# Mutating a nanobody against a Rieske domain protein

A phenylalanine on a beta strand marks this site on a Rieske domain-containing protein from Cytophagales, with hydrophobic neighbours and several arginines around it.

Target sequence: MKSFKLFDSKNELLERMGVNERSIVRIGDHRICLVLNAGEFHAFDHLCPHNQHSLFEGTINYKNEVVCPLHSYRFSLKDGSECEQRTKPLRIHALKIENDGVFLQVND

Starting nanobody (VHH): QLQLVESGGGLVQAGGSMRLSCAASGSISYLPMGWHRQAPGKQRELVAAIFDDDTEYDDSVKGRFTISRDNTKNTVYLQMNSLKVEDTAVYYCARQLFENLPFDYWGQGTQVTVSS

The two are predicted to dock like this:
């Protein structure tokens, strides 16, 4: 797991995202969906493990699962497990907001 | 907050070479970085981008310009060869963290003037 400093503060992150509640962060060879949902940030690989469809437009349901828009596979944002364990887990990353910065912890 | 400072611009004759530098106040390793330019009366345009080891170039500079970085110095470079009068512009260094959003940090720019 590697940690990358993205911003000096949460306010700076919010200013750079503007009105957008989702983005794709590109760090090295990783593309990571960063999503603000109900006041919380979630970070996960942008491709669905089932069929490599983008999760960028995926919804986050009340169980804190990201739902793939193509076949409605659901992945836990806690550990990445697919709800029926039919696929490899989705890789979940962490956005950490600290006193000295905003860090993306990449789980590779 | 991340600060980007460009240097190395100036006056150069057509056919000449020039190297621009962009010093960052913090680590830029693995982050997407780019050079843009803006000629008088024109819109700012992307010239070159670097993503880890991948590079992309505008067609107008392909084969003449090379973007590179030195992570130990937190610096991005633009080597410009075979310069043309139409390369005259202010050159800006920028970071693009969010692939679907505009560049989020910009330098102040450095003037490049190519005389015939």
């Amino acid at each position: 797991m590697k940690s990358f400093k993205l911003f000096d503060s949460k306010n700076e992150l919010l200013e750079r995202m503007g009105v957008n509640e989702r983005s794709i962060v590109r760090i090295g060879d990783h593309r990571i969906c960063l999503v603000l949902n109900a006041g919380e940030f979630h970070a996960f690989d942008h491709l669905c493990p089932h069929n490599q469809h983008s999760l960028f437009e995926g919804t986050i349901n009340y169980k804190n699962e990201v739902v793939c828009p193509l076949h409605s596979y659901r992945f836990s944002l806690k550990d990445g497990s697919e709800c029926e364990q039919r696929t490899k887990p989705l890789r979940i990353h962490a956005l950490k907001i600290e006193n000295d910065g905003v860090f993306l912890q990449v789980n590779d | 907050q991340l600060q980007l400072v460009e240097s190395g611009g100036g006056l150069v004759q057509a056919g000449g070479s020039m190297r621009l530098s962009c010093a960052a106040s913090g680590s830029i390793s693995y982050l997407p970085m780019g050079w843009h330019r803006q000629a008088p009366g024109k819109q700012r345009e992307l010239v070159a981008a670097i993503f880890d080891d991948d590079t992309e170039y505008d067609d107008s500079v392909k084969g003449r310009f090379t973007i590179s970085r030195d992570n130990t110095k937190n610096t991005v470079y633009l080597q410009m060869n075979s310069l043309k009068v139409e390369d005259t512009a202010v050159y800006y260094c920028a970071r693009q963290l969010f692939e679907n959003l505009p560049f989020d940090y910009w330098g102040q720019g450095t003037q490049v003037t190519v005389s015939s």

Every structure here, and every gain, loss or tie, is computed rather than measured. Numbering runs sequentially along each chain, not by an antibody scheme. Each candidate mutates the reference, the best nanobody so far, and is compared with it.

## F51R+D54G

In CDR2, F51 rests on target R26, while D54 has no steady contact. What do arginine and glycine do here?

Prediction: Computed binding holds level, and the reference stays. R51 still lies against target R26 despite their like charges. Binder D53 gains a salt bridge to R26, which may offset the repulsion.

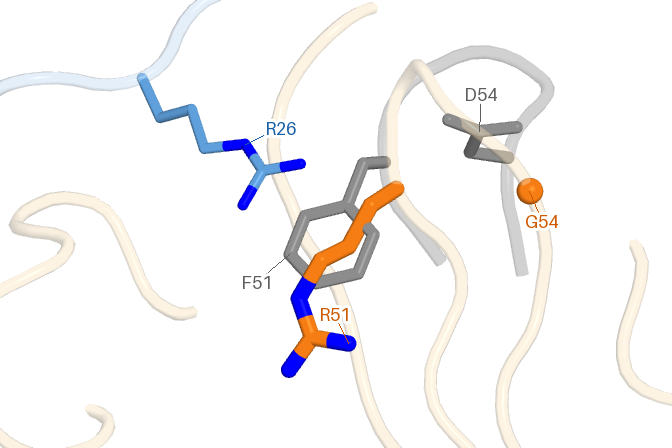
F51R+D54G by target R26, with old side chains gray, new ones orange and target residues blue. Dashes in these pictures mark polar contacts in a single prediction; the discussion ignores those that don't recur across predictions.

## F51V+L97Q

F51 touches target R26. In CDR3, L97 contacts target L6, F7 and V25 and pairs backbones with R26. Can valine and glutamine stand in?

Prediction: Computed binding goes down, and the pair is dropped. No reliable pose emerges, but polar glutamine may suit that hydrophobic patch poorly.

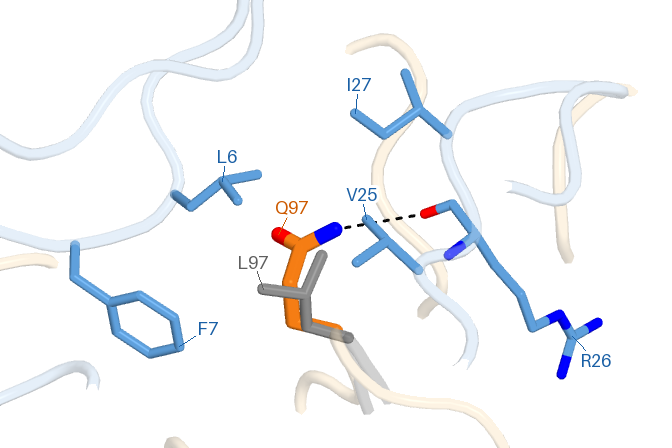
L97Q with target L6, F7, V25 and R26.

## R95I+N100H

Both CDR3 residues hydrogen-bond to target backbone, R95 at L6 and N100 at R22 and I24. What if they become isoleucine and histidine?

Prediction: The candidate is inferior by the score and is set aside. Its placement is uncertain, though isoleucine's side chain cannot hydrogen-bond, which may contribute.

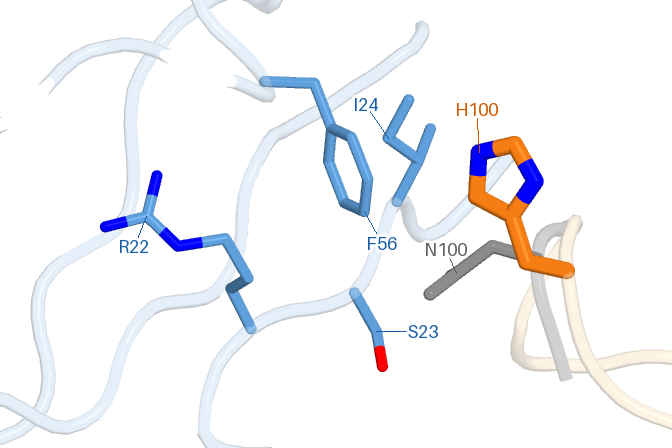
N100H with target R22, S23, I24 and F56.

## F98R+Y105W

In CDR3, F98 nestles among target F7, R16, M17, S23 and V25. Y105 touches target F7 and R16 and hydrogen-bonds to E12. How do arginine and tryptophan fare?

Prediction: The pair is predicted to be severely damaging and is discarded. The model finds no convincing pose. Arginine plausibly fits badly in a largely hydrophobic pocket bordered by target R16.

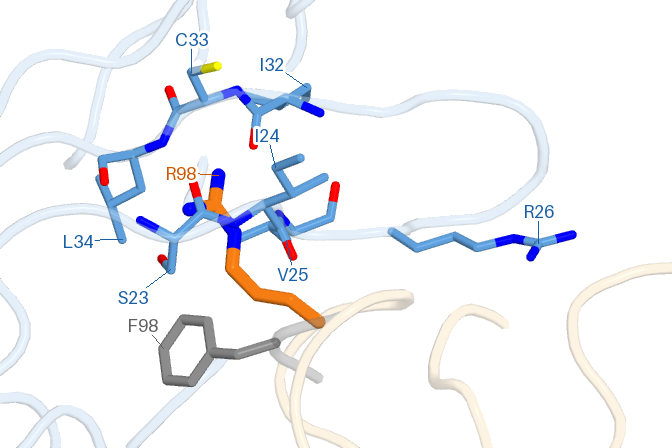
F98R, overlaid on the reference pose, with target S23, V25 and L34.

## L97E+E99Q

L97 covers target L6, F7 and V25. Nearby E99 pairs backbones with target I24 and forms a salt bridge to R31. What if the negative charge moves to position 97?

Prediction: Computed binding goes down sharply, so the reference stays. The contacts are uncertain, but burying a carboxylate and giving up a salt bridge could both be costly.

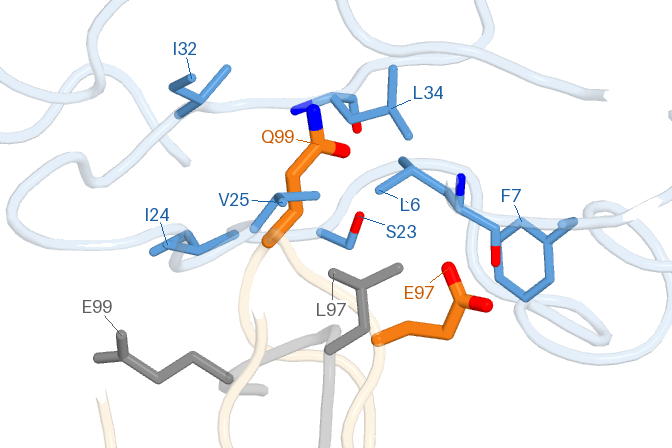
L97E+E99Q, overlaid on the reference pose, with target L6, F7, I24 and V25.

## F98Y+N100R

F98 fills the pocket by target F7, while N100 bonds to target backbone and touches S23 and F56. What follows from tyrosine and arginine?

Prediction: This candidate is far inferior by the score and is dropped, with no dependable pose. The pocket may not accommodate a hydroxyl, or arginine may disrupt the loop.

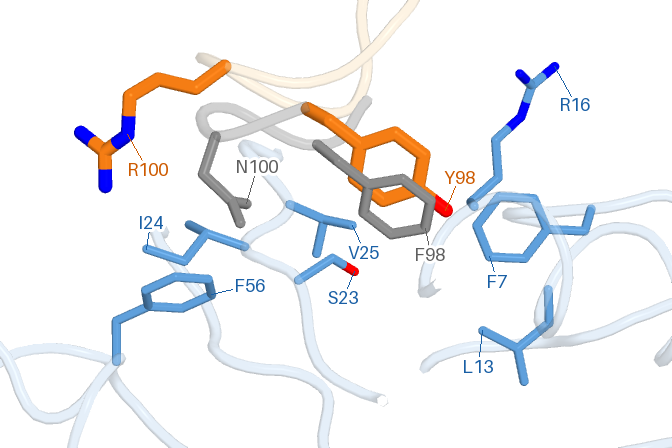
F98Y+N100R with target F7, R16, S23 and F56.

## P32A+F98L

P32 in CDR1 leans on target R26, and F98 reaches from target F7 to M17. What happens when both shrink?

Prediction: The mutations are predicted to be tolerated, but are not kept. A32 loses steady contact, while L98 retains target F7, S23 and V25, suggesting that the pocket does not require an aromatic ring. Binder D104 gains a salt bridge to target R16.

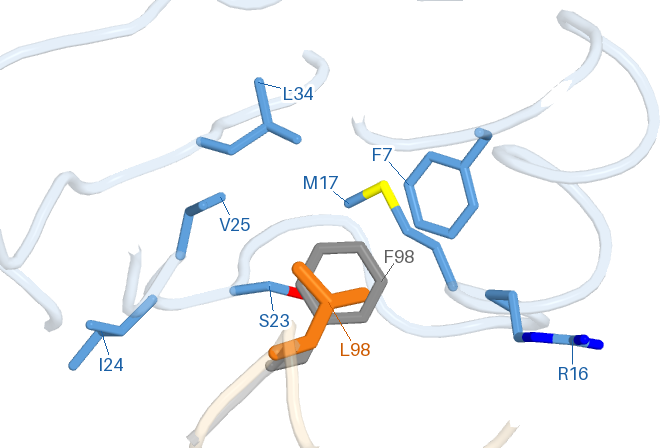
F98L with target F7, R16, M17, S23 and V25.

## P32E+Q96R

P32 sits against target R26, and Q96 in CDR3 has no steady partner on the target. What does charging both do?

Prediction: Computed binding goes up, making this the new reference. E32 only grazes target R26, R96 makes no lasting contact, and some packing on target I27 and G28 disappears. An acid near R26 may help, but the contacts do not explain the gain.

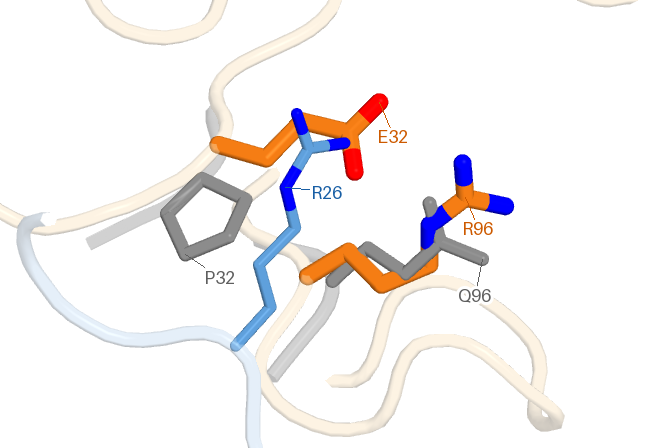
P32E+Q96R with target R26.

## L101G+F103W

In CDR3, L101 now just brushes target R16, M17 and N20, while F103 makes no steady contact. How do glycine and tryptophan compare?

Prediction: The pair is predicted to be advantageous and is carried forward. Neither new residue steadily touches the target, and binder N100 loses contacts with target S23, I24 and F56. A change in loop shape is one possible cause, though the contacts offer no explanation.

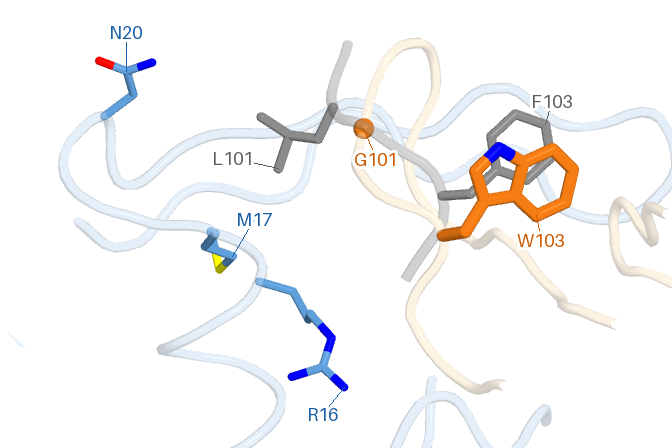
L101G+F103W with target R16, M17 and N20.

## F98R+E99D

F98's pocket now includes target L34, and E99 still holds target I24 and R31. What about arginine beside a shorter acid?

Prediction: The pair is predicted to diminish binding greatly and is rejected. No trustworthy pose results. A second steep loss with F98R casts suspicion on arginine in the pocket, although aspartate may also reach target R31 less easily.

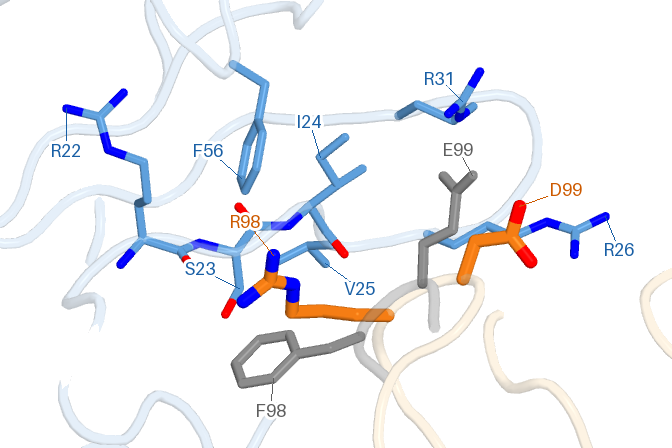
F98R+E99D, overlaid on the reference pose, with target S23, I24, V25 and R31.

## F98Y+P102W

F98 occupies its pocket, while P102 in CDR3 skims target R16. What if both grow?

Prediction: Computed binding goes down steeply, and neither mutation is kept. The geometry is unresolved. Tyrosine at 98 again accompanies a large loss, but replacing proline could also reshape the loop.

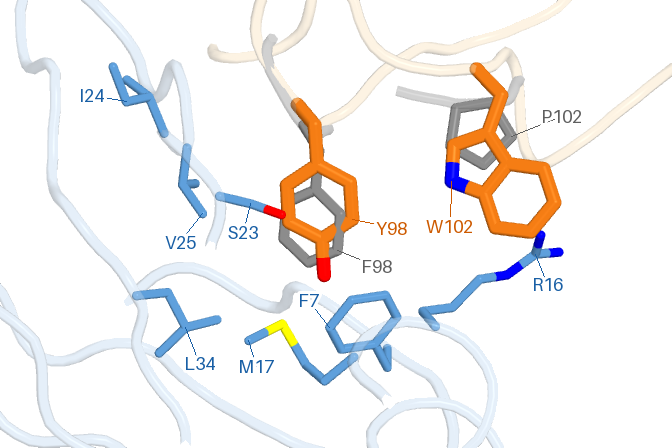
F98Y+P102W with target F7, R16, M17 and V25.

## D54T+Y105A

D54 lightly touches target R26. Y105 hydrogen-bonds to target E12 and the backbone of D8. What do threonine and alanine change?

Prediction: The pair is predicted to be damaging, so the reference stands. Neither replacement holds a target contact, and binder L97 loses target V25. The missing tyrosine hydrogen bonds are a likely contributor.

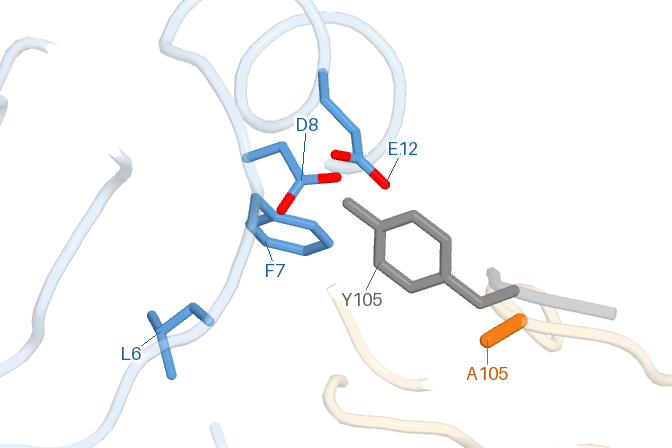
Y105A with target L6, F7, D8 and E12.

## D52G+L97V

D52 in CDR2 no longer has a steady contact, while L97 spans target L6, F7 and V25. What comes of trimming both?

Prediction: The candidate is superior by the score and becomes the reference. V97 keeps target F7 and the backbone bond to R26, and G52 has no stable contact. Valine's preference for strand geometry may support that backbone pairing, though either mutation could be responsible.

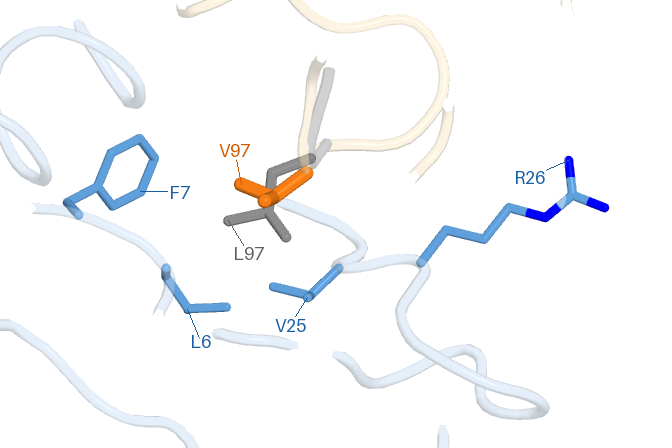
L97V with target L6, F7, V25 and R26.

## V97G+F98G

V97 rests on target F7, and F98 fills the adjoining pocket. What happens without their side chains?

Prediction: Computed binding goes down heavily, and the candidate is discarded without a settled pose. Two glycines probably remove hydrophobic packing and loosen the segment that pairs with the target strand.

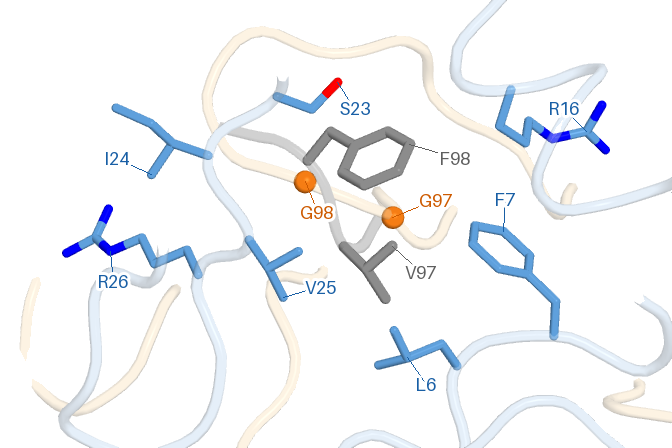
V97G+F98G, overlaid on the reference pose, with target F7, R16, V25 and R26.

## D54G+F98M

D54 now forms a salt bridge with target R26, and F98 retains its pocket contacts. How do glycine and methionine perform?

Prediction: The pair is predicted to be tolerated, leaving the reference unchanged. G54 loses the bridge, while M98 touches target R16, S23 and V25. Methionine seems an adequate hydrophobic substitute, and new contacts from binder Y30 to target K2 and G28 may compensate for the losses.

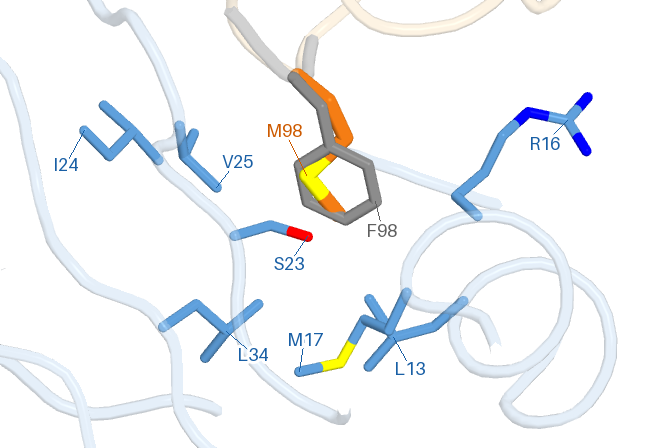
F98M with target R16, M17, S23 and V25.

## F51Q+F98E

F51 lies against target R26 and I27, and F98 sits in the pocket bordered by target R16. What if both turn polar?

Prediction: The pair is predicted to diminish binding and is not adopted. Q51 hydrogen-bonds to target R26 and G28, while E98 forms a salt bridge with target R16 and a hydrogen bond with S23. These bonds probably fail to repay the lost hydrophobic packing and the cost of shedding water.

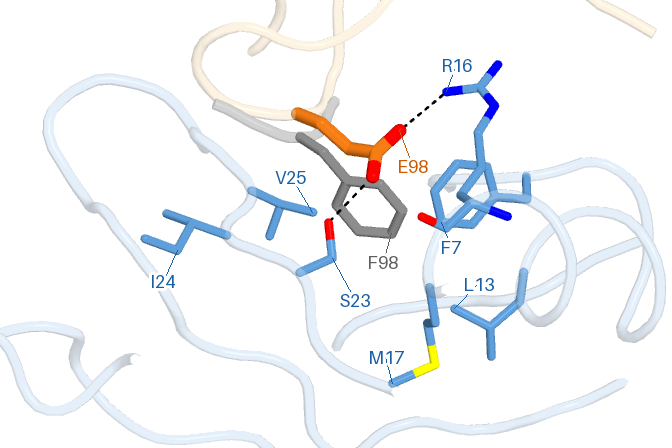
F98E with target F7, R16, S23 and V25.

## The resulting design: P32E+D52G+Q96R+L97V+L101G+F103W

The best design is far superior to the start by the score, and its interface is predicted with confidence.

Final sequence: QLQLVESGGGLVQAGGSMRLSCAASGSISYLEMGWHRQAPGKQRELVAAIFGDDTEYDDSVKGRFTISRDNTKNTVYLQMNSLKVEDTAVYYCARRVFENGPWDYWGQGTQVTVSS

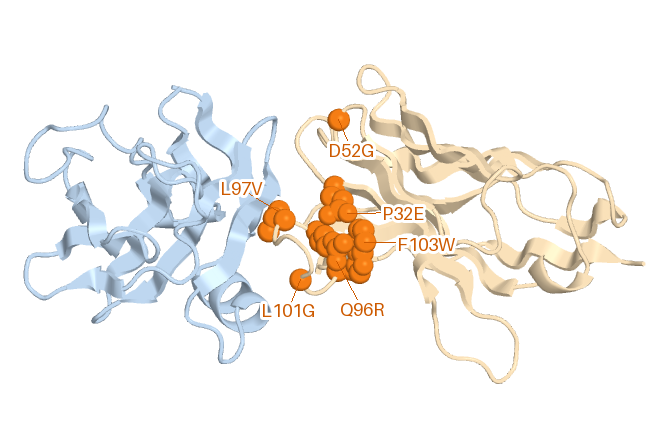
The final complex, with the target pale blue, the binder pale orange and side chains that differ from the start as orange spheres.

## What this target wants

The predictions favor a CDR3 that runs along the target strand, with binder positions 97 and 99 bonding to the backbones of target R26 and I24. They favor a hydrophobic residue such as valine at 97, phenylalanine at 98, and glutamate at 99 facing target R31. Leucine and methionine appear acceptable at 98.

Around this core, binder Y30 and R95 bond to target backbone, and Y105 bonds to target E12. Binder F51 packs against target R26 and I27, while binder D54 and D104 pair with target R26 and R16, respectively. Most retained mutations make little direct contact, so peripheral loop positions are also worth exploring.

The predictions disfavor glutamine, glutamate or glycine at binder position 97, charged residues, tyrosine or glycine at 98, and alanine at 105. Because every candidate changes two residues, each single-position preference remains an inference.